Interviewer: The target is a CooT family nickel-binding protein from Bacillota: MCLANVYKGQEAPENLVLGNVQRIDIQNGQVFLTDLMDRQVVIEGELVSVDLVGNVAIVRETVR

The starting binder is a nanobody: DVQLVESGGGLVQAGGSLRLSCAASGFTFSDAIMYWGRQAPGKGREWVSDIRRDGGDTYYASSVKGRFTISRDNAKNTLYLQMNNLKPEDTALYYCVKGVRSGSIITGFVWGQGTQVTVSS

Modelled complex:
């Protein structure tokens, strides 16, 4: 099972949105993050990058 | 307090249509992305559709795409779901849902009490 740490902007401890993320869904300008406990967090924005070896994803918030 | 009150559910024959409504209050409706969710008997909740603030951009789960239409009337603080060509597998409790923002992120959701849709074959 691969788990990701998802950061807003750049990879730094203060930018962590959610850890232990097992599922990322992109829909309608939203990034849905689902962790091991089935907790769901949503970022209005877009997925910028995913490092599958480092288990890191970067998202960018779209200001509305 | 945020209130989401769904209506329009009922018993309908397969192939029929229903229109669900959600009356919203306690927040600025026009600033919110709104969602429809559902829960079939013995199943987990699933996202059905969502609609952006101005009503332009929408999303539909693959199981309902082409049959359901989400819309909103920001002047009336009302969210709608037009359901056509209903199938028995659409039987579920349907919920109007609003995201709860913490800063720039939606960290939770407010679910209404739901309106029951039962589709008989």
């Amino acid at each position: 099972m691969c788990l990701a740490n998802v950061y807003k902007g750049q990879e730094a401890p203060e930018n962590l949105v959610l850890g232990n993320v097992q599922r990322i869904d992109i829909q309608n300008g939203q990034v849905f993050l689902t962790d091991l406990m089935d907790r769901q967090v949503v970022i209005e924005g877009e997925l910028v990058s995913v490092d599958l070896v480092g288990n890191v994803a970067i998202v960018r918030e779209t200001v509305r | 307090d945020v209130q989401l009150v769904e209506s329009g559910g009922g018993l309908v024959q397969a192939g029929g249509s229903l229109r669900l409504s959600c009356a919203a209050s306690g927040f600025t409706f026009s600033d919110a992305i709104m969602y429809w969710g559902r829960q079939a008997p013995g199943k987990g909740r699933e996202w059905v559709s969502d609609i952006r603030r101005d009503g332009g951009d929408t999303y539909y789960a693959s199981s309902v795409k082409g049959r359901f239409t989400i819309s909103r009337d920001n002047a009336k603080n009302t969210l709608y779901l037009q359901m056509n060509n209903l199938k028995p597998e659409d039987t579920a409790l349907y919920y109007c849902v609003k995201g709860v923002r913490s800063g720039s992120i939606i960290t939770g959701f407010v679910w209404g009490q739901g309106t029951q849709v039962t589709v008989s074959s």

Where do they meet?

Designer: Along the target's strands, at Gln27, Gln30, Phe32, Gln40 through Glu44, and Glu61, with the loop residues Asn28 and Arg64 alongside. The nanobody uses all three CDR loops and its framework Trp47. Numbering is sequential along each chain, not by an antibody scheme. These structures and binding effects are model predictions, so experiments might show something different.

Interviewer: What does Arg53Trp do in the binder's CDR2?

Designer: Arg53 forms a salt bridge with target Glu44 but sits near the like charge of target Arg64. With the substitution, predicted binding is essentially unchanged. Tryptophan rests against Arg64, and binder Asp31 gains a backbone hydrogen bond to that residue. These gains may be offset by the lost bridge and by binder Arg52 no longer packing against target Asn28. The starting design remains the reference, the best so far, on which each candidate is built.

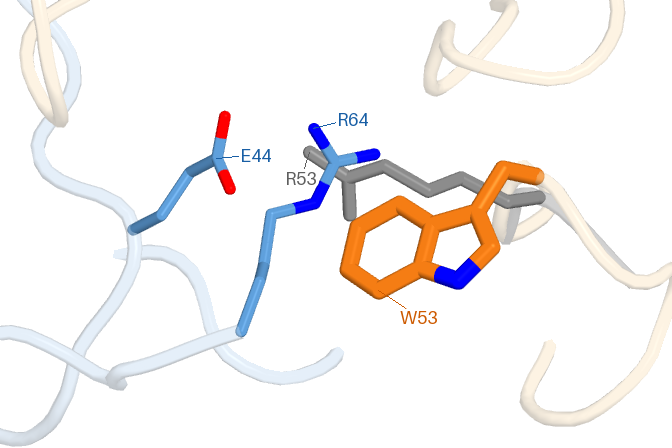
Arg53Trp near target Glu44 and Arg64, with the old side chain gray, the new one orange and target residues blue. Each close-up shows one of several predicted models, with close polar atoms joined by dashes; some don't hold up in repeat predictions, and the text doesn't count them.

Interviewer: And Asp57Ser, in the same loop?

Designer: Asp57 makes a backbone hydrogen bond to target Asn28. The candidate ranks about level with the reference and is not kept. Serine preserves that bond, which presumably needs no particular side chain.

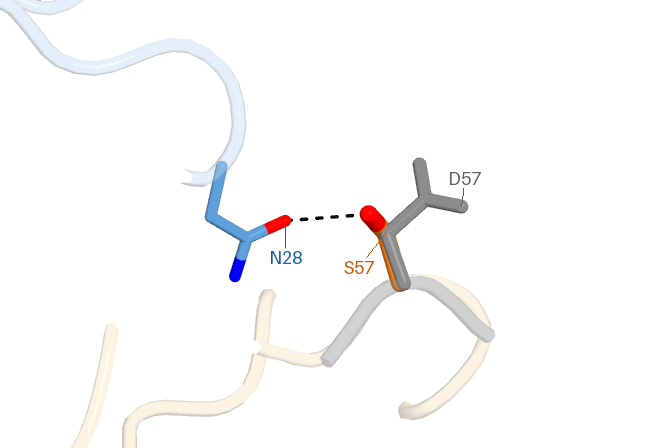
Asp57Ser beside target Asn28.

Interviewer: What about Arg101Thr in CDR3?

Designer: Arg101 forms a salt bridge with target Glu44. Threonine is predicted to weaken binding. The complex cannot be placed reliably, but a short, neutral side chain probably fails to reach the glutamate.

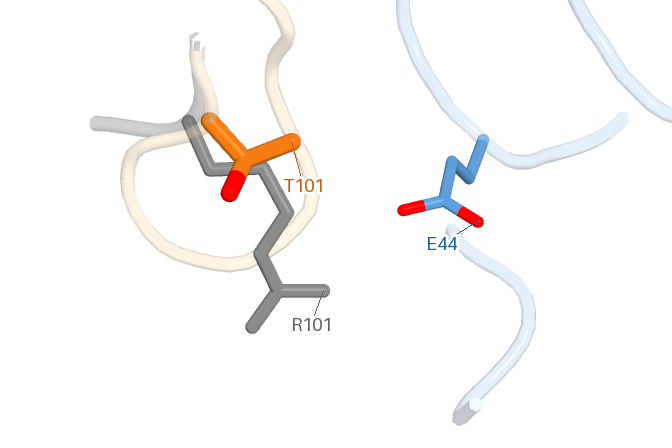
Arg101Thr with target Glu44.

Interviewer: How does Tyr59His fare in CDR2?

Designer: Tyr59 lies against target Gln27 and Asn28. This candidate ranks far lower. Its binding geometry is uncertain, though histidine's smaller, more polar ring may cover those residues poorly.

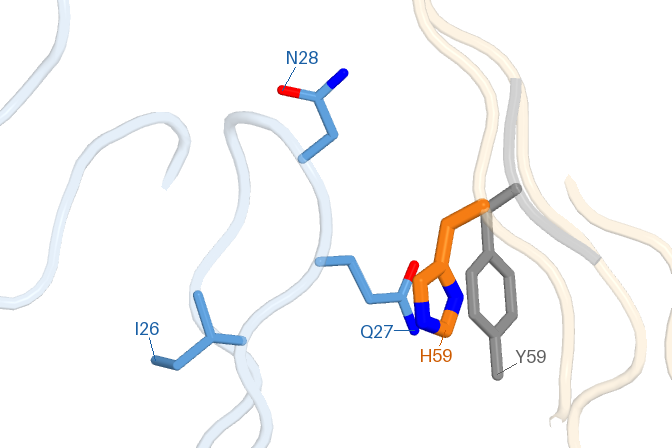
Tyr59His near target Ile26, Gln27 and Asn28.

Interviewer: Back in CDR3, what happens with Arg101Gln?

Designer: It removes the charge that pairs with target Glu44. Predicted binding stays about the same, so the reference stands. Glutamine hydrogen-bonds to Glu44, suggesting that a sufficiently long donor can stand in for the salt bridge.

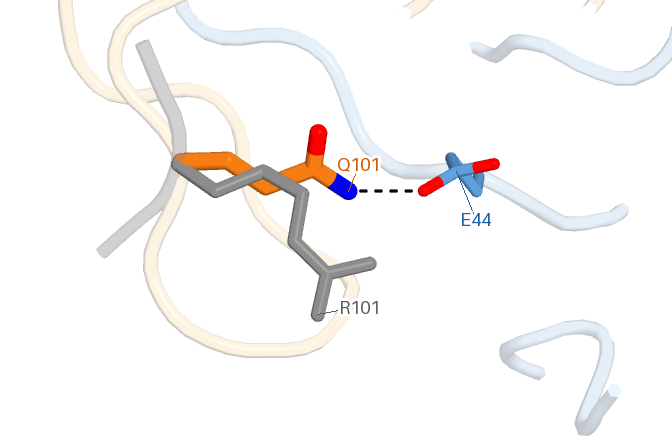
Arg101Gln with target Glu44.

Interviewer: And Arg101Leu?

Designer: Here a hydrophobic side chain replaces the partner of target Glu44, and predicted binding is reduced. No dependable arrangement emerges. Leucine's side chain cannot donate a hydrogen bond, so together with threonine and glutamine it suggests a need for both reach and polarity.

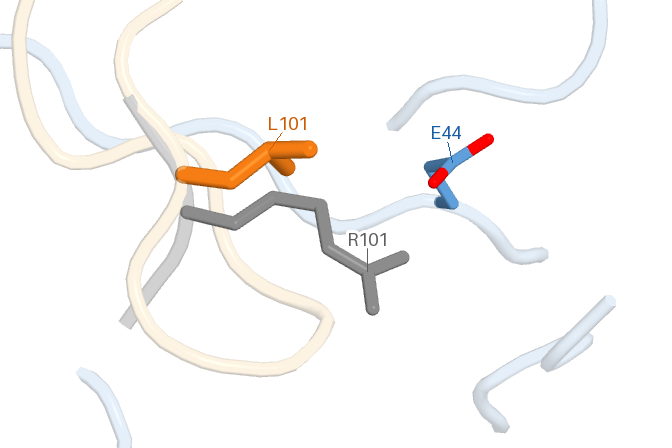
Arg101Leu with target Glu44.

Interviewer: What does Ala32Asp do in CDR1?

Designer: Ala32 has no consistent contact with the target. The candidate is expected to be a stronger binder and becomes the reference. Aspartate makes no lasting contact either, so direct contacts do not explain the gain.

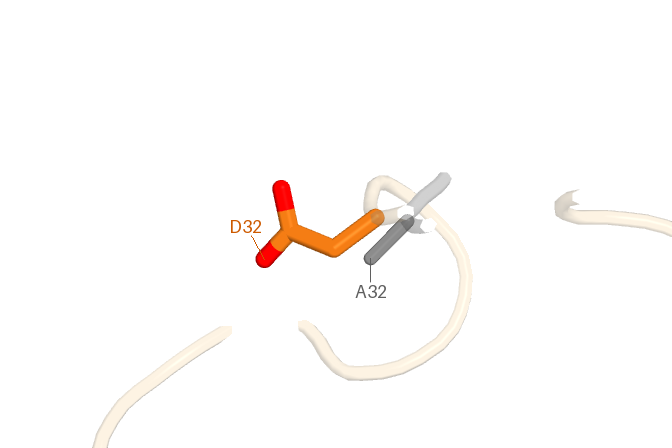
Ala32Asp, with no target residue close enough to be drawn.

Interviewer: With Asp32 in place, how about Tyr59Leu?

Designer: In this reference, Tyr59 covers target Gln27 and Asn28 and also hydrogen-bonds to Gln27. Leucine brings a large predicted loss, with no trustworthy placement. Since histidine also fares poorly, the site may need tyrosine's broad ring, its hydroxyl, or both.

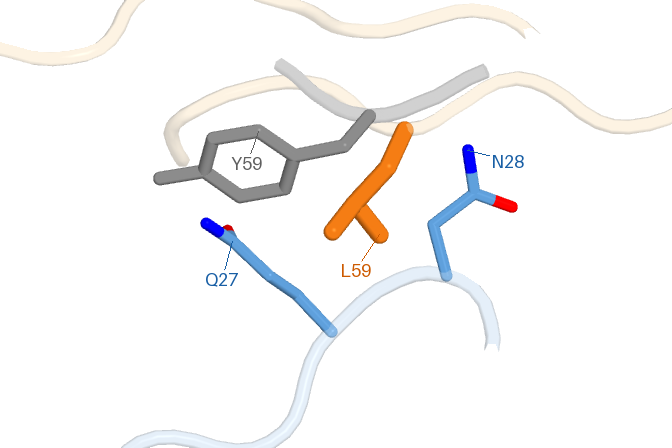
Tyr59Leu beside target Gln27 and Asn28.

Interviewer: What if a side chain goes entirely, as in Arg53Gly?

Designer: That gives up Arg53's salt bridge with target Glu44. The candidate ranks about the same and is set aside. Glycine makes no steady contact, and binder Ile33 and Arg52 lose some packing. Binder Arg101, however, picks up a bridge to Glu44 that it lacks in this reference, which may compensate.

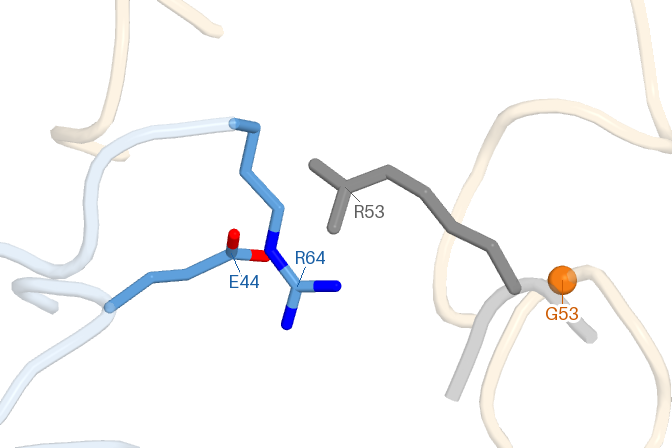
Arg53Gly near target Glu44 and Arg64.

Interviewer: What about Ile106Lys in CDR3?

Designer: Ile106 pairs backbone to backbone with target Val42 and nestles against it. Predicted binding is sharply reduced, and the new contacts cannot be assigned. Lysine could in principle make the same backbone bond, so the likelier problem is putting a flexible, charged side chain against a hydrophobic one.

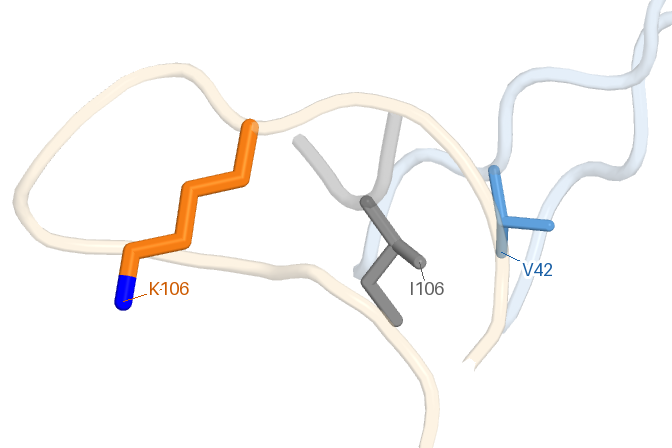
Ile106Lys laid onto the reference pose, beside target Val42.

Interviewer: And nearby, Ser104Arg?

Designer: Ser104 sits against target Glu61 and hydrogen-bonds to it. The candidate is expected to be a much weaker binder. Its position on the target is unresolved. Arginine could attract glutamate, but there is probably too little room where serine fits.

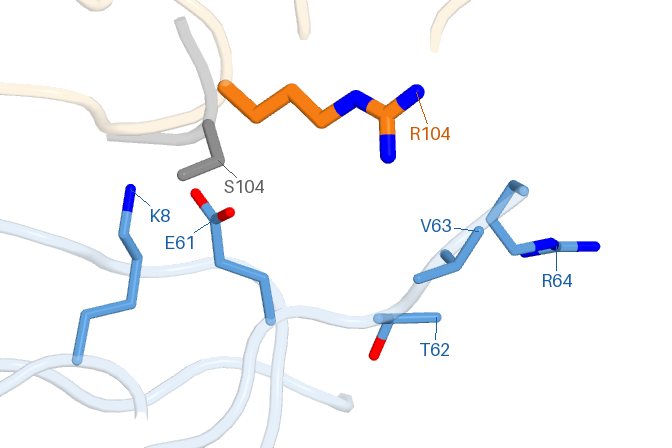
Ser104Arg among target Lys8, Glu61, Thr62, Val63 and Arg64.

Interviewer: How does Arg53Trp fare on the reference carrying Asp32?

Designer: Arg53 again starts out bridged to target Glu44. This time predicted binding is improved, and the candidate becomes the reference. Tryptophan lies against target Arg64, binder Asp31 gains a backbone hydrogen bond to Arg64, and binder Arg101 bridges to Glu44, although it also nears Arg64's positive charge. Binder Arg52 loses its contacts with target Asn28 and Glu44.

An aromatic face against arginine plausibly helps. Since the same substitution is neutral in the starting design, its benefit appears to depend on Asp32.

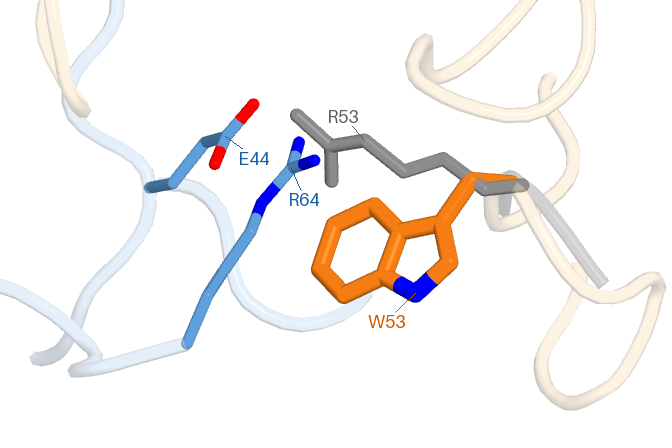
Arg53Trp with target Glu44 and Arg64.

Interviewer: What does Ile51Tyr do in CDR2?

Designer: Ile51 only grazes target Asn28. The candidate ranks lower. Tyrosine finds no stable target contact, though binder Arg52 regains its packing against Asn28. The contacts leave the loss unexplained; perhaps the larger ring disturbs the loop's support.

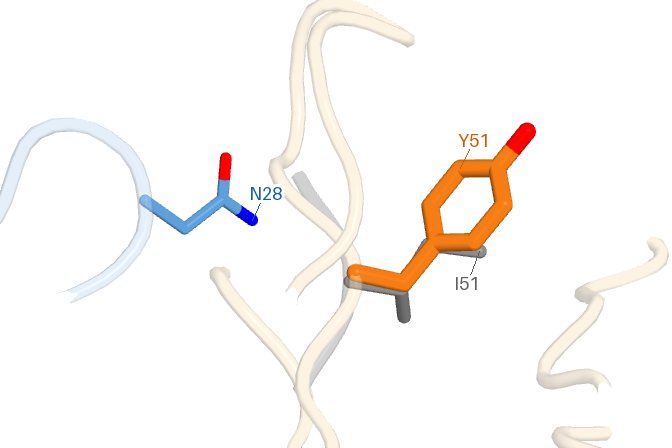
Ile51Tyr near target Asn28.

Interviewer: And Ser104Arg, now alongside Trp53?

Designer: Ser104 still contacts target Glu61 and now also pairs backbone to backbone with target Glu44. The substitution is again predicted to weaken binding greatly. There is no reliable structure to inspect, but crowding where the backbones approach would fit both results.

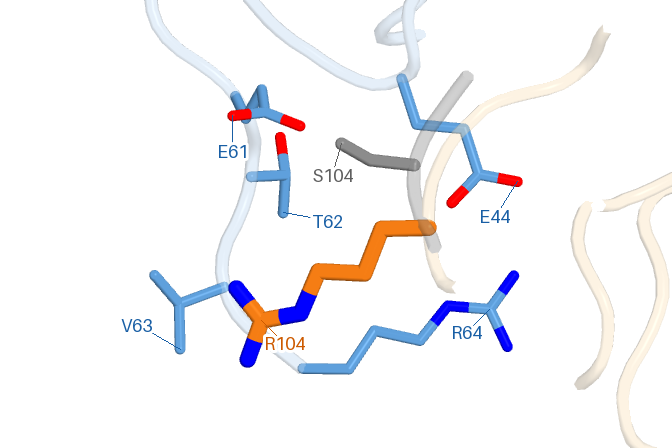
Ser104Arg laid onto the reference pose, with target Glu44, Glu61, Thr62, Val63 and Arg64.

Interviewer: What happens with Trp53Asp?

Designer: Trp53 rests against target Arg64. Replacing it gives a predicted loss. Aspartate does form a salt bridge with Arg64, and binder Arg52 regains one with target Glu44, but binder Ile105 loses its packing against target Ile43. Charge pairs pay a price for shedding water, and these may not repay the lost packing.

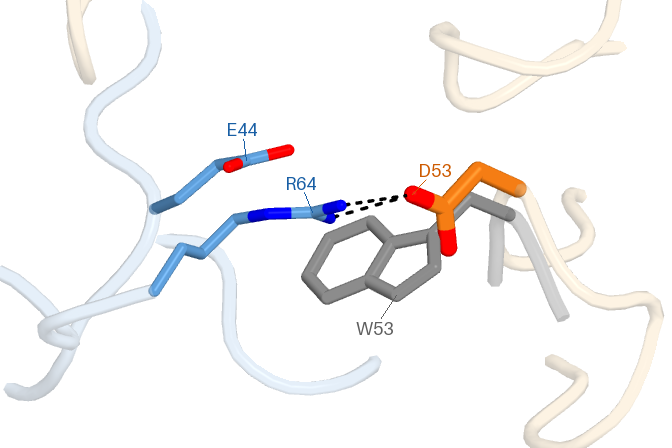
Trp53Asp near target Glu44 and Arg64.

Interviewer: How about Thr58Leu in CDR2?

Designer: Thr58 has only marginal contact with target Asn28. This candidate is expected to be a weaker binder. Leucine brushes Asn28 just as lightly, so the interface offers no clear explanation.

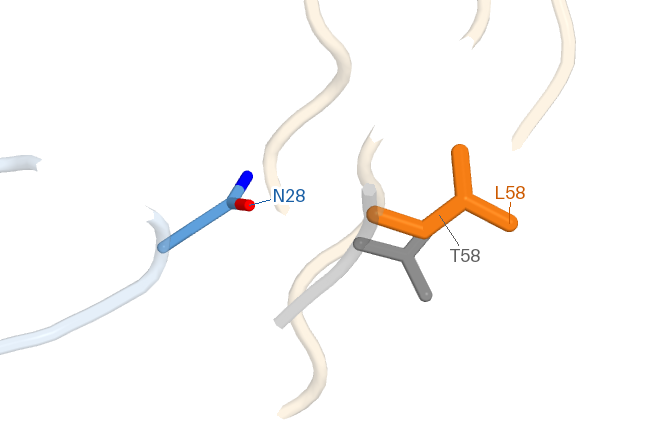
Thr58Leu beside target Asn28.

Interviewer: What does Asp57Ser do with Asp32 and Trp53 present?

Designer: Asp57 still has just its backbone hydrogen bond to target Asn28. The candidate ranks higher and becomes the reference. Serine keeps that bond and adds a hydrogen bond to Asn28 that is absent when the substitution is made in the starting design. That may account for the different outcome.

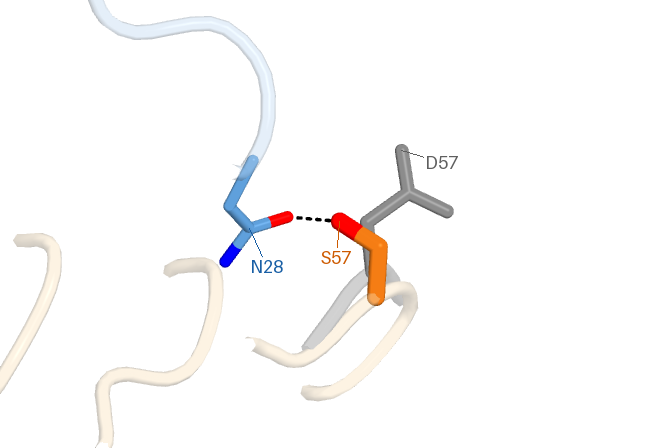
Asp57Ser with target Asn28.

Interviewer: And Asp50Gln, at the beginning of CDR2?

Designer: Asp50 hydrogen-bonds to target Gln27, Asn28 and Gln30 while fitting against Asn28. The predicted loss is large, and no convincing bound arrangement emerges. A compact carboxylate probably suits this cluster of amides, whereas glutamine is longer and swaps an acceptor for a donor.

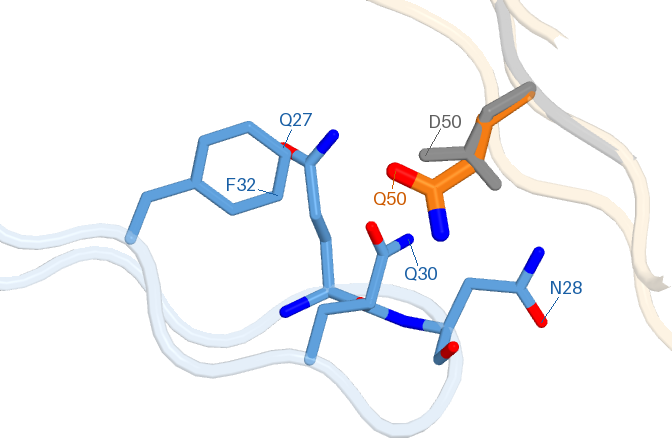
Asp50Gln laid onto the reference pose, with target Gln27, Asn28, Gln30 and Phe32.

Interviewer: Which design ranks highest overall?

Designer: The one carrying Ala32Asp, Arg53Trp and Asp57Ser. It ranks far higher than the start, and its interface is predicted with confidence. Its sequence is: DVQLVESGGGLVQAGGSLRLSCAASGFTFSDDIMYWGRQAPGKGREWVSDIRWDGGSTYYASSVKGRFTISRDNAKNTLYLQMNNLKPEDTALYYCVKGVRSGSIITGFVWGQGTQVTVSS

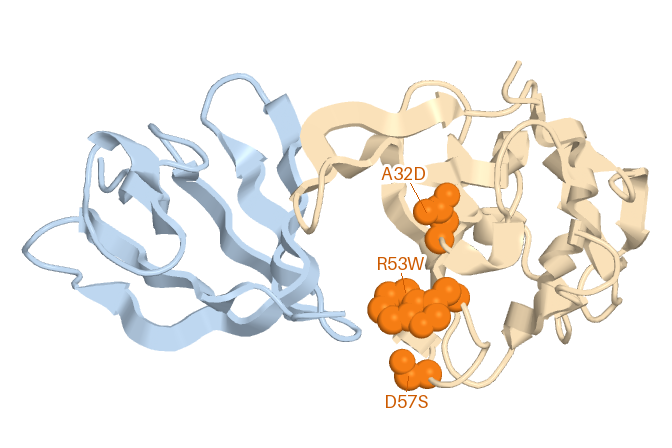
The whole final complex, with the target pale blue, the binder pale orange and the side chains that differ from the start as orange spheres.

Interviewer: So what does this target want from a binder?

Designer: Around target Gln27, Asn28 and Gln30, the predictions favor a closely fitted polar surface: a compact acceptor at binder position 50, tyrosine at 59 and a small hydroxyl at 57. Along target Val42 to Glu44, they favor backbone pairing from CDR3, with a small residue at 104, a hydrophobic one at 106 and a long hydrogen-bond donor, arginine or glutamine, at 101. Beside target Arg64 they favor tryptophan at 53, provided binder Asp32 is present. Binder Ile33, Tyr35, Trp47 and Ile105 add packing, though no candidate tests them.

The predictions argue against bulk at 104, lysine at 106, short or nonpolar side chains at 101, and trading the aromatic packing at 53 for a salt bridge. They also disfavor the larger residues tried at 51 and 58, despite little target contact there. Context matters too: the substitutions kept at 53 and 57 bring a predicted gain only after other positions have changed.